The binder covers a largely helical surface on its target, an ArsR-family DNA-binding transcriptional regulator from Actinomycetota. Two stretches of the target form this surface, which has hydrophobic side chains in the middle and acidic residues and histidines around them.

Target sequence: MSSHSDIALDGCTVRVVDASKVAAVHERMPDPREVHDTAEVFGLLSDPGRLRLLLALLDGEMCVCDLAAVTGQSESATSHALRLLRAHRIVTVRRSGRMAYYRLEDAHVRLLLDVALAHSEHTRPIHPEGAPERADVGRTAGGGAAG

Starting binder, 76 residues: SGNPVFNAAMFLFGVILQEEDFPLAEEFLRIFFENYGLSEELFEEYREELREIFRTKDHKGKKRLMRRLRELAAAQ

This is the structural model for those sequences.
Amino acid sequence: MSSHSDIALDGCTVRVVDASKVAAVHERMPDPREVHDTAEVFGLLSDPGRLRLLLALLDGEMCVCDLAAVTGQSESATSHALRLLRAHRIVTVRRSGRMAYYRLEDAHVRLLLDVALAHSEHTRPIHPEGAPERADVGRTAGGGAAG
Amino acid sequence: SGNPVFNAAMFLFGVILQEEDFPLAEEFLRIFFENYGLSEELFEEYREELREIFRTKDHKGKKRLMRRLRELAAAQ
Repeated sequence: MSSHSDIALDGCTVRVVDASKVAAVHERMPDPREVHDTAEVFGLLSDPGRLRLLLALLDGEMCVCDLAAVTGQSESATSHALRLLRAHRIVTVRRSGRMAYYRLEDAHVRLLLDVALAHSEHTRPIHPEGAPERADVGRTAGGGAAG
Repeated sequence: SGNPVFNAAMFLFGVILQEEDFPLAEEFLRIFFENYGLSEELFEEYREELREIFRTKDHKGKKRLMRRLRELAAAQ
């Protein structure tokens, strides 16, 4: 006597041990497209460059050149990253004249970023180097001209 | 409910709940309630539920809390 059952799932007959449990889990499983799309959101956040762009946008919309300046990336790389983020509805764009201004798509994006930052801050290892805050190398105190 | 960005945020909360770190889980609730402009009175109700869930190690309670948060967000 077999401890397995045969059930129909997605047009195929499969052998399982706990048929009622398998059927119930299968019925409750989110649509495969939804699972895929959610996984892609995490993939988009896995890139530090893209994440820095999103963090910059927490304070409001910014144009591509200002985003490139703030993040230290080329305008080309910045534009490419923003188009990818827009394709996945993480950011949206408003055009005004020749300028394109990007902003976070909606409150869901802000929620995700705030939660991710809070989690990272809480679980961050004890300062691995204890480096002091980076001081700005300001202009020399002696502003006298050479001459 | 079908918003992948929201689903990613709720997945992170699930991870936080598995860590059973009350201060971090409470911080998530605060961020969540502020994000949707929800009242302090309601926040305190959810905070108390969270505390009881952790105190009693109520695994089903964690799933129940997640469902309630999804419902609360959908109502906004």

The binder's first helix lies across both stretches, E34 to F42 and D106 to H122, while its second helix runs along the latter. All structures and binding effects here are computed rather than measured, and may be mistaken. Each trial makes one substitution in the template, meaning the best design so far.

What happens with F to L at position 32? This phenylalanine, in the binder's second helix, rests against the target's L111.

Prediction: The variant performs about as well as the template in silico, and F32 stays. Leucine still touches L111, so an aromatic ring seems dispensable for that contact. Elsewhere, the binder's N3 gains hydrogen bonds to the target's D106 and H108, while its P4 loses contact with V41.

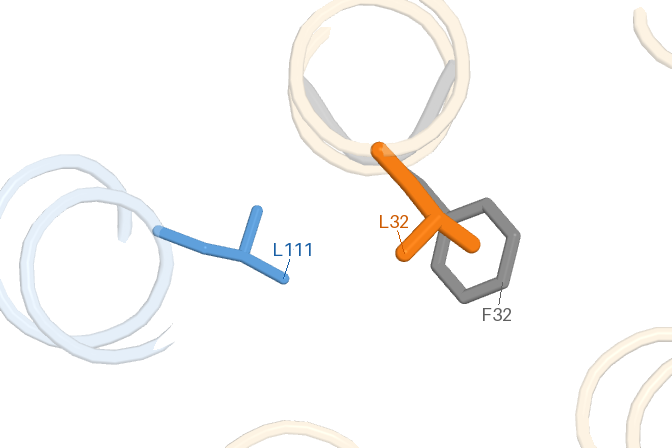
F to L at position 32 beside the target's L111, with the old binder laid onto the new pose, the old side chain gray, the new one orange and target residues blue. Each close-up shows one of several predicted models, with close polar atoms joined by dashes; the text counts only contacts that most of the models share.

How about F to V at position 11? Here a ring on the first helix meets another ring, the target's F42.

Prediction: Valine is predicted to improve binding, and V11 enters the template. It touches F42 just as phenylalanine does, so the contacts alone do not explain the gain. A compact hydrophobic group may simply fit more easily here.

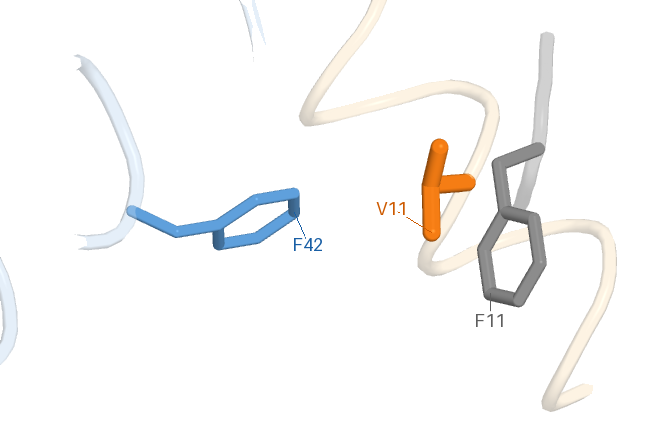
F to V at position 11, with the target's F42.

What follows from P to K at position 4? The proline sits at the start of the first helix, against the target's D37 and V41.

Prediction: The variant underperforms by a wide margin in silico, with no reliable bound arrangement. Although lysine could in principle pair with D37, proline probably offers something more useful, a rigid helix start and a small nonpolar surface for V41.

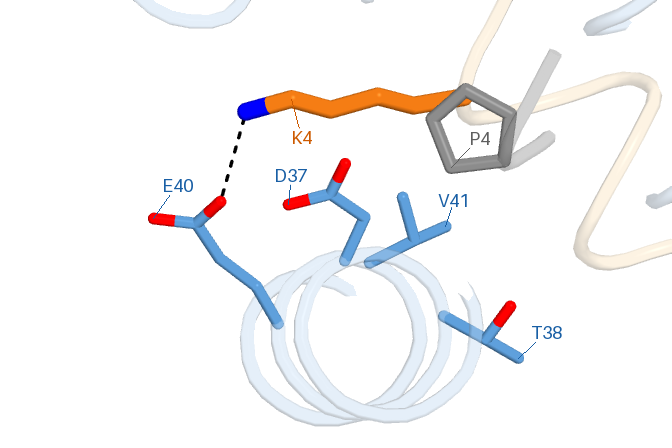
P to K at position 4, near the target's D37, T38, E40 and V41.

What does I to Y at position 16 do? In the template, this first-helix isoleucine only grazes the target's V115.

Prediction: The variant outperforms the template in silico, so Y16 is carried forward. Tyrosine lies against the target's H119 and hydrogen-bonds to it, and its long, polar-tipped ring plausibly suits that histidine. The binder's I31 also gains contact with V115. These gains appear to outweigh the loss of its L12 contacts with F42 and A116 and its E19 hydrogen bond to H119.

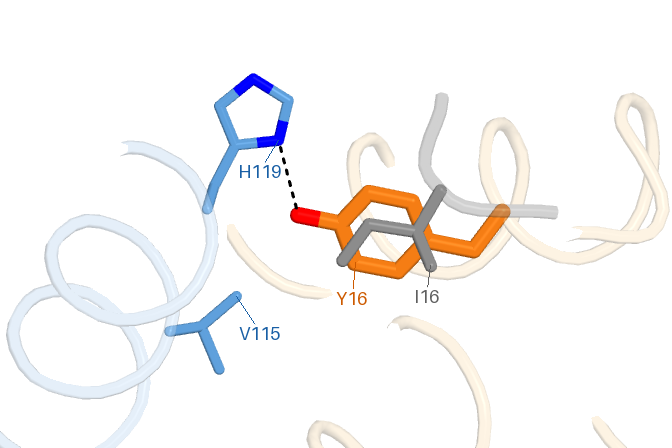
I to Y at position 16, with the target's V115 and H119.

And F to Y at position 22? This second-helix residue has no consistent contact with the target.

Prediction: Modelled binding is essentially unchanged, and the template keeps F22. Tyrosine makes no lasting contact either, so its added hydroxyl presumably finds no partner on the target.

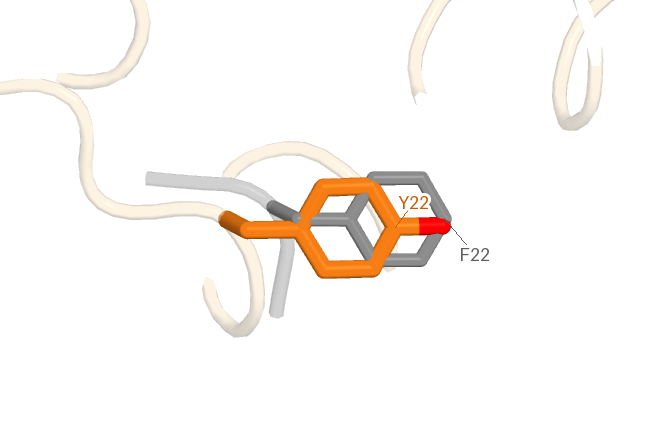
F to Y at position 22, with no target residue close enough to be drawn.

What comes of I to M at position 31? From the second helix, isoleucine contacts the target's D114 and V115.

Prediction: Methionine is predicted to impair binding, leaving I31 in place. It keeps both contacts and also reaches the target's A118, so touching more residues is no guarantee of a gain. The stiffer, branched isoleucine may fill this spot at less cost in lost flexibility.

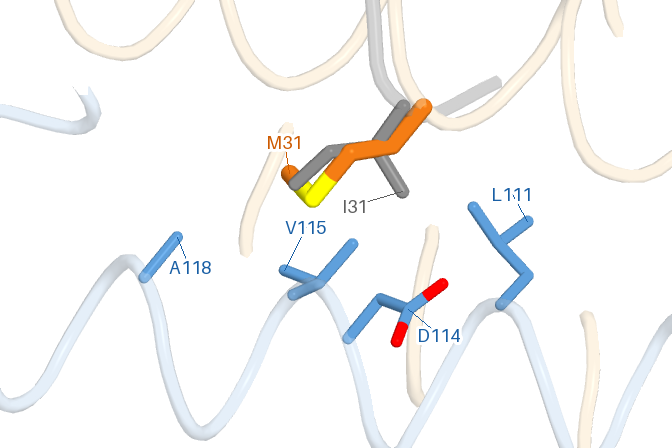
I to M at position 31, with the target's L111, D114, V115 and A118.

How does the design respond to A to E at position 8? This first-helix alanine nestles among the target's V41, F42 and L112.

Prediction: A steep drop in computed binding follows, and the binder has no convincing placement on the target. Glutamate probably forces both bulk and charge into a tight hydrophobic space, though this trial cannot separate the two effects. Alanine remains.

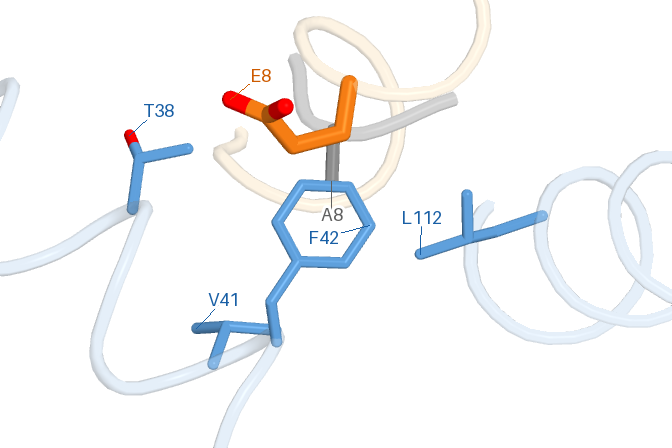
A to E at position 8, among the target's T38, V41, F42 and L112.

What about Y to H at position 16? The template's tyrosine both leans on the target's H119 and hydrogen-bonds to it.

Prediction: Histidine underperforms in silico, and tyrosine is retained. Both interactions with H119 persist, but the binder shifts. Its L12 regains F42 and A116, its E27 hydrogen-bonds to H122, and its I31 leaves V115. A hydrogen bond alone therefore seems insufficient, and tyrosine's greater reach may allow a better overall fit.

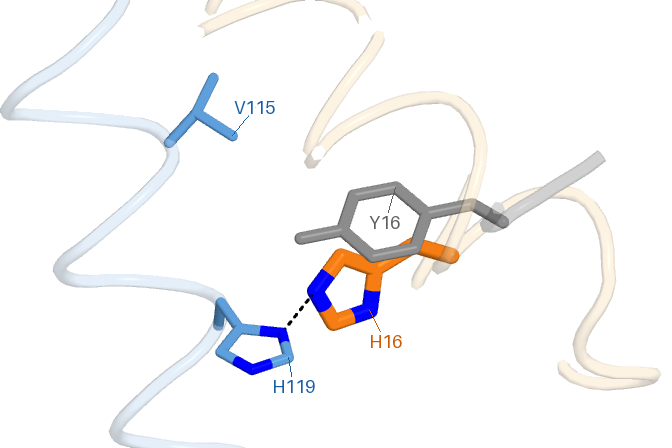
Y to H at position 16, with the target's V115 and H119.

What is the effect of F to M at position 28? This second-helix ring sits on the target's V115.

Prediction: The substitution is predicted to impair binding severely, so F28 stays. Methionine touches V115 and A118, and contacts rearrange around it. The binder's L12 picks up F42 and A116, and its Y16 meets V115 but loses the hydrogen bond to H119. Its F32 and Y36 lose contact with L111 and A107, respectively. The rigid ring may be a brace that keeps both helices in position.

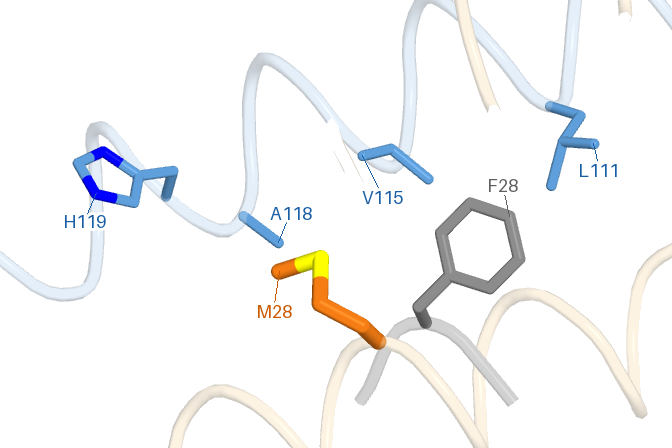
F to M at position 28, with the target's L111, V115, A118 and H119.

How does A to M at position 9 fare? The alanine, on the first helix, faces the target's L111 and L112.

Prediction: Methionine falls far behind the template in silico, yielding no trustworthy model of the complex. Since it is hydrophobic like the leucines opposite, size is the likely problem. The helices seem to approach too closely for a long side chain, and A9 is kept.

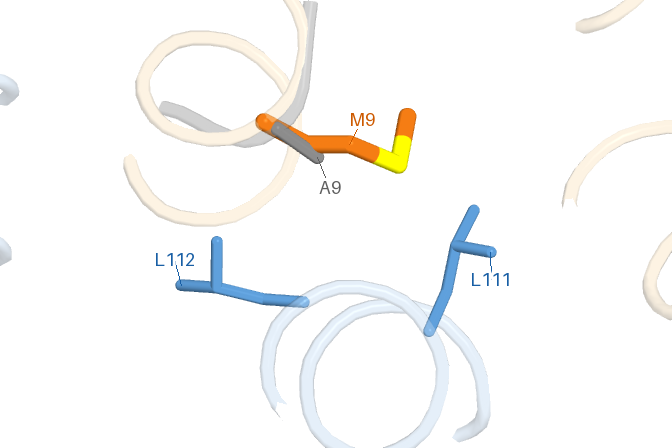
A to M at position 9, with the target's L111 and L112.

What happens with N to Q at position 3? The asparagine lies in the loop before the first helix and touches the target's H108.

Prediction: The variant greatly underperforms in silico and is set aside. Glutamine only brushes H108, and the binder's P4 loses V41, although its D21 and P23 gain contacts with the target's H122. Asparagine often caps the start of a helix, a job the longer glutamine does poorly, which may explain the large effect.

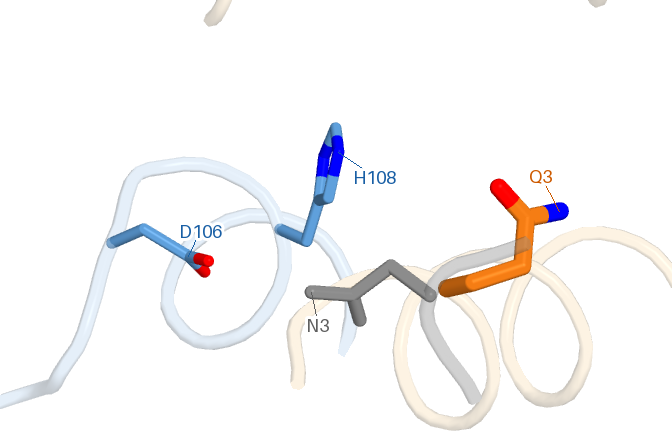
N to Q at position 3, with the target's D106 and H108.

What would V to E at position 5 bring? This first-helix valine is surrounded by the target's V41, H108, V109 and L112.

Prediction: Predicted binding is much weaker, and valine stays. Glutamate retains all those neighbors and extends to the target's I90, but the surroundings are mostly nonpolar. The likely cost is stripping water from a charged group without giving it a good partner.

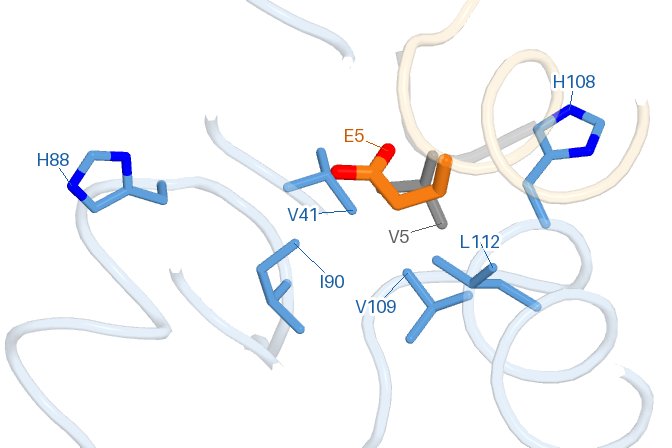
V to E at position 5, among the target's V41, H88, I90, H108, V109 and L112.

How about N to D at position 7? From the first helix, this asparagine hydrogen-bonds to the target's E34.

Prediction: Aspartate is expected to impair binding heavily, and no dependable binding position emerges. Its shape is nearly the same as asparagine's, but it replaces a hydrogen-bond donor with a negative charge that probably repels E34. The template keeps N7.

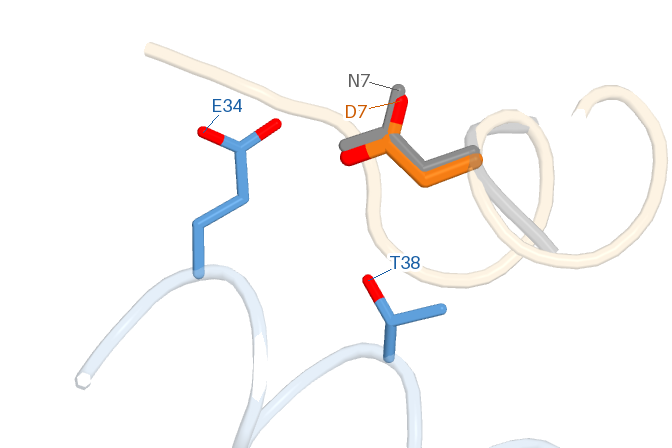
N to D at position 7 near the target's E34 and T38, with the variant laid onto the earlier design's pose.

What does L to Y at position 12 do? In the current template, this first-helix leucine contacts only the target's V115.

Prediction: Tyrosine outperforms leucine in silico and joins the template. It keeps V115 and adds the target's F42, A116 and H119. The broad ring appears to bridge the two stretches of the target, restoring contacts that position 12 loses when Y16 is introduced.

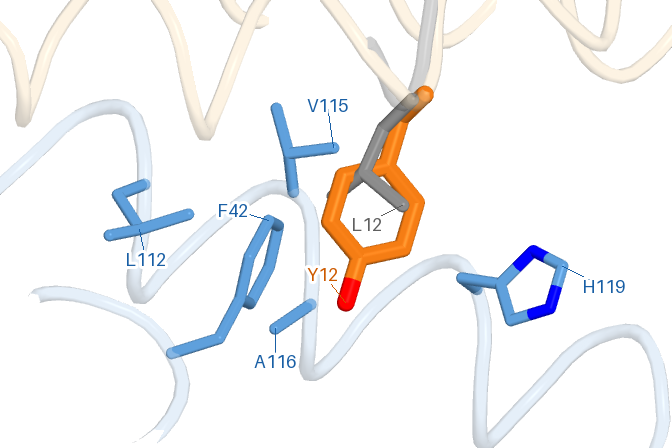
L to Y at position 12, with the target's F42, L112, V115, A116 and H119.

What follows from E to Y at position 34? This is the binder's own E34, a second-helix residue with no persistent target contact.

Prediction: The two designs are about level in silico, so glutamate stays. Tyrosine also fails to engage the target consistently. Next door, the binder's N35 trades its hydrogen bond to the A107 backbone and its L111 contact for a hydrogen bond to D114, apparently an even exchange.

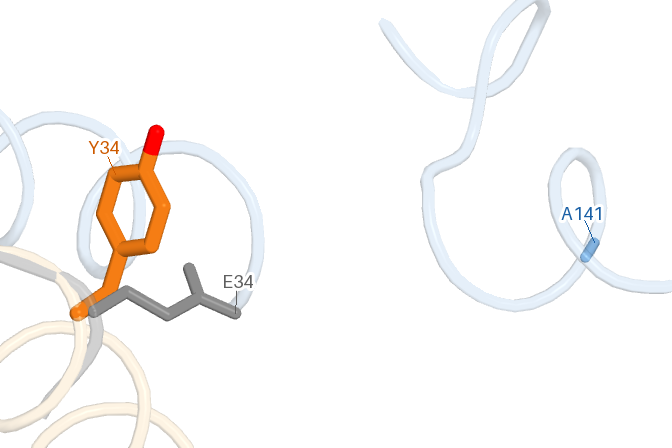
E to Y at binder position 34, with the target's A141.

And E to A at position 27? This glutamate on the second helix makes only glancing contact with the target's A118.

Prediction: Computed binding hardly moves, and the template is unchanged. Alanine has no regular target contact, and the binder's Y16 packs less against H119 without losing its hydrogen bond. The glutamate seems to contribute little to the interface.

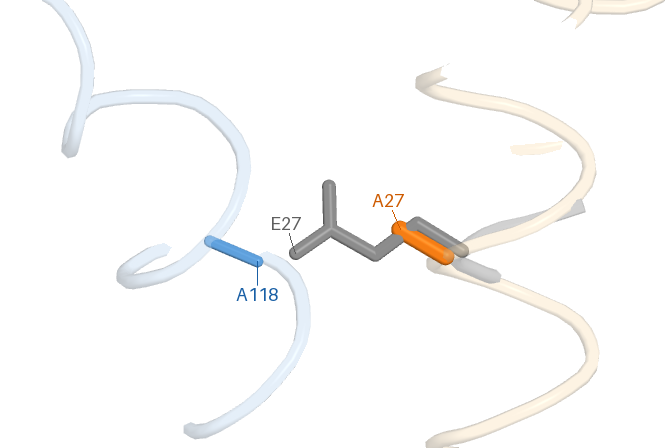
E to A at position 27, with the target's A118.

What comes of V to M at position 11? The template's valine rests against the target's F42.

Prediction: This variant underperforms in silico, and V11 is retained. Methionine touches F42 too, so the contacts again give no explanation. With valine ahead of both phenylalanine and methionine in the predictions, a short side chain seems to suit this position.

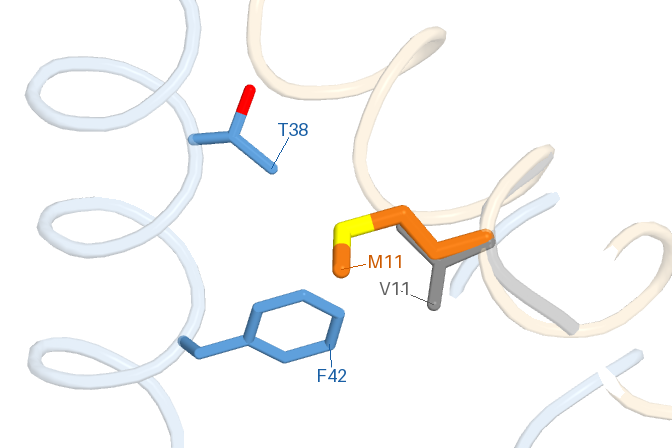
V to M at position 11, with the target's T38 and F42.

The best design overall carries F to V at position 11, I to Y at position 16 and L to Y at position 12. It is predicted to bind far better than the starting design, and its interface is modelled with confidence.

Final binder: SGNPVFNAAMVYFGVYLQEEDFPLAEEFLRIFFENYGLSEELFEEYREELREIFRTKDHKGKKRLMRRLRELAAAQ

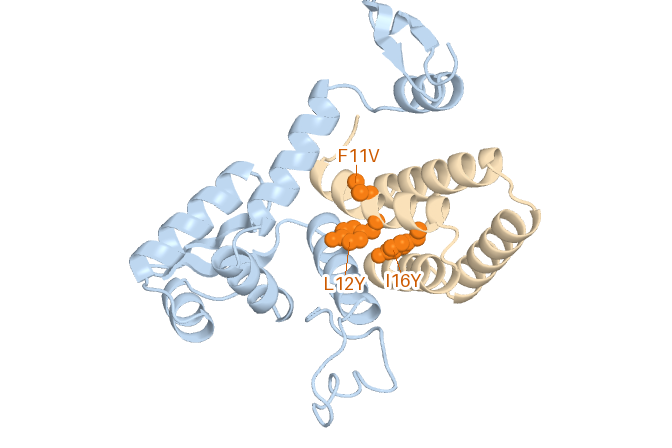
The whole final complex, with the target pale blue, the binder pale orange and the side chains that differ from the start as orange spheres.

For this target, the predictions favor a first helix that begins with small, closely fitted residues and continues with large aromatic ones. The binder's N3 and P4 set its start against the target's H108, D37 and V41, and N7 offers a neutral hydrogen-bond donor to the target's E34. Binder residues V5, A8, A9 and V11 supply compact nonpolar groups for the patch formed by V41, F42, V109, L111 and L112. Farther along, tyrosines are favored at position 12, spanning F42 to H119, and at position 16, hydrogen-bonding to H119.

On the second helix, the predictions favor an aromatic F28 and a branched I31 over the target's V115, with either phenylalanine or leucine at position 32 against L111. The binder's F6, L24, N35 and Y36 also contact the target but are untested, while positions 22, 27 and 34 tolerate the substitutions tried. The changes to avoid, by these predictions, are negative charge at positions 5, 7 and 8, methionine at 9, 11, 28 and 31, histidine in place of Y16, and longer side chains in place of N3 and P4.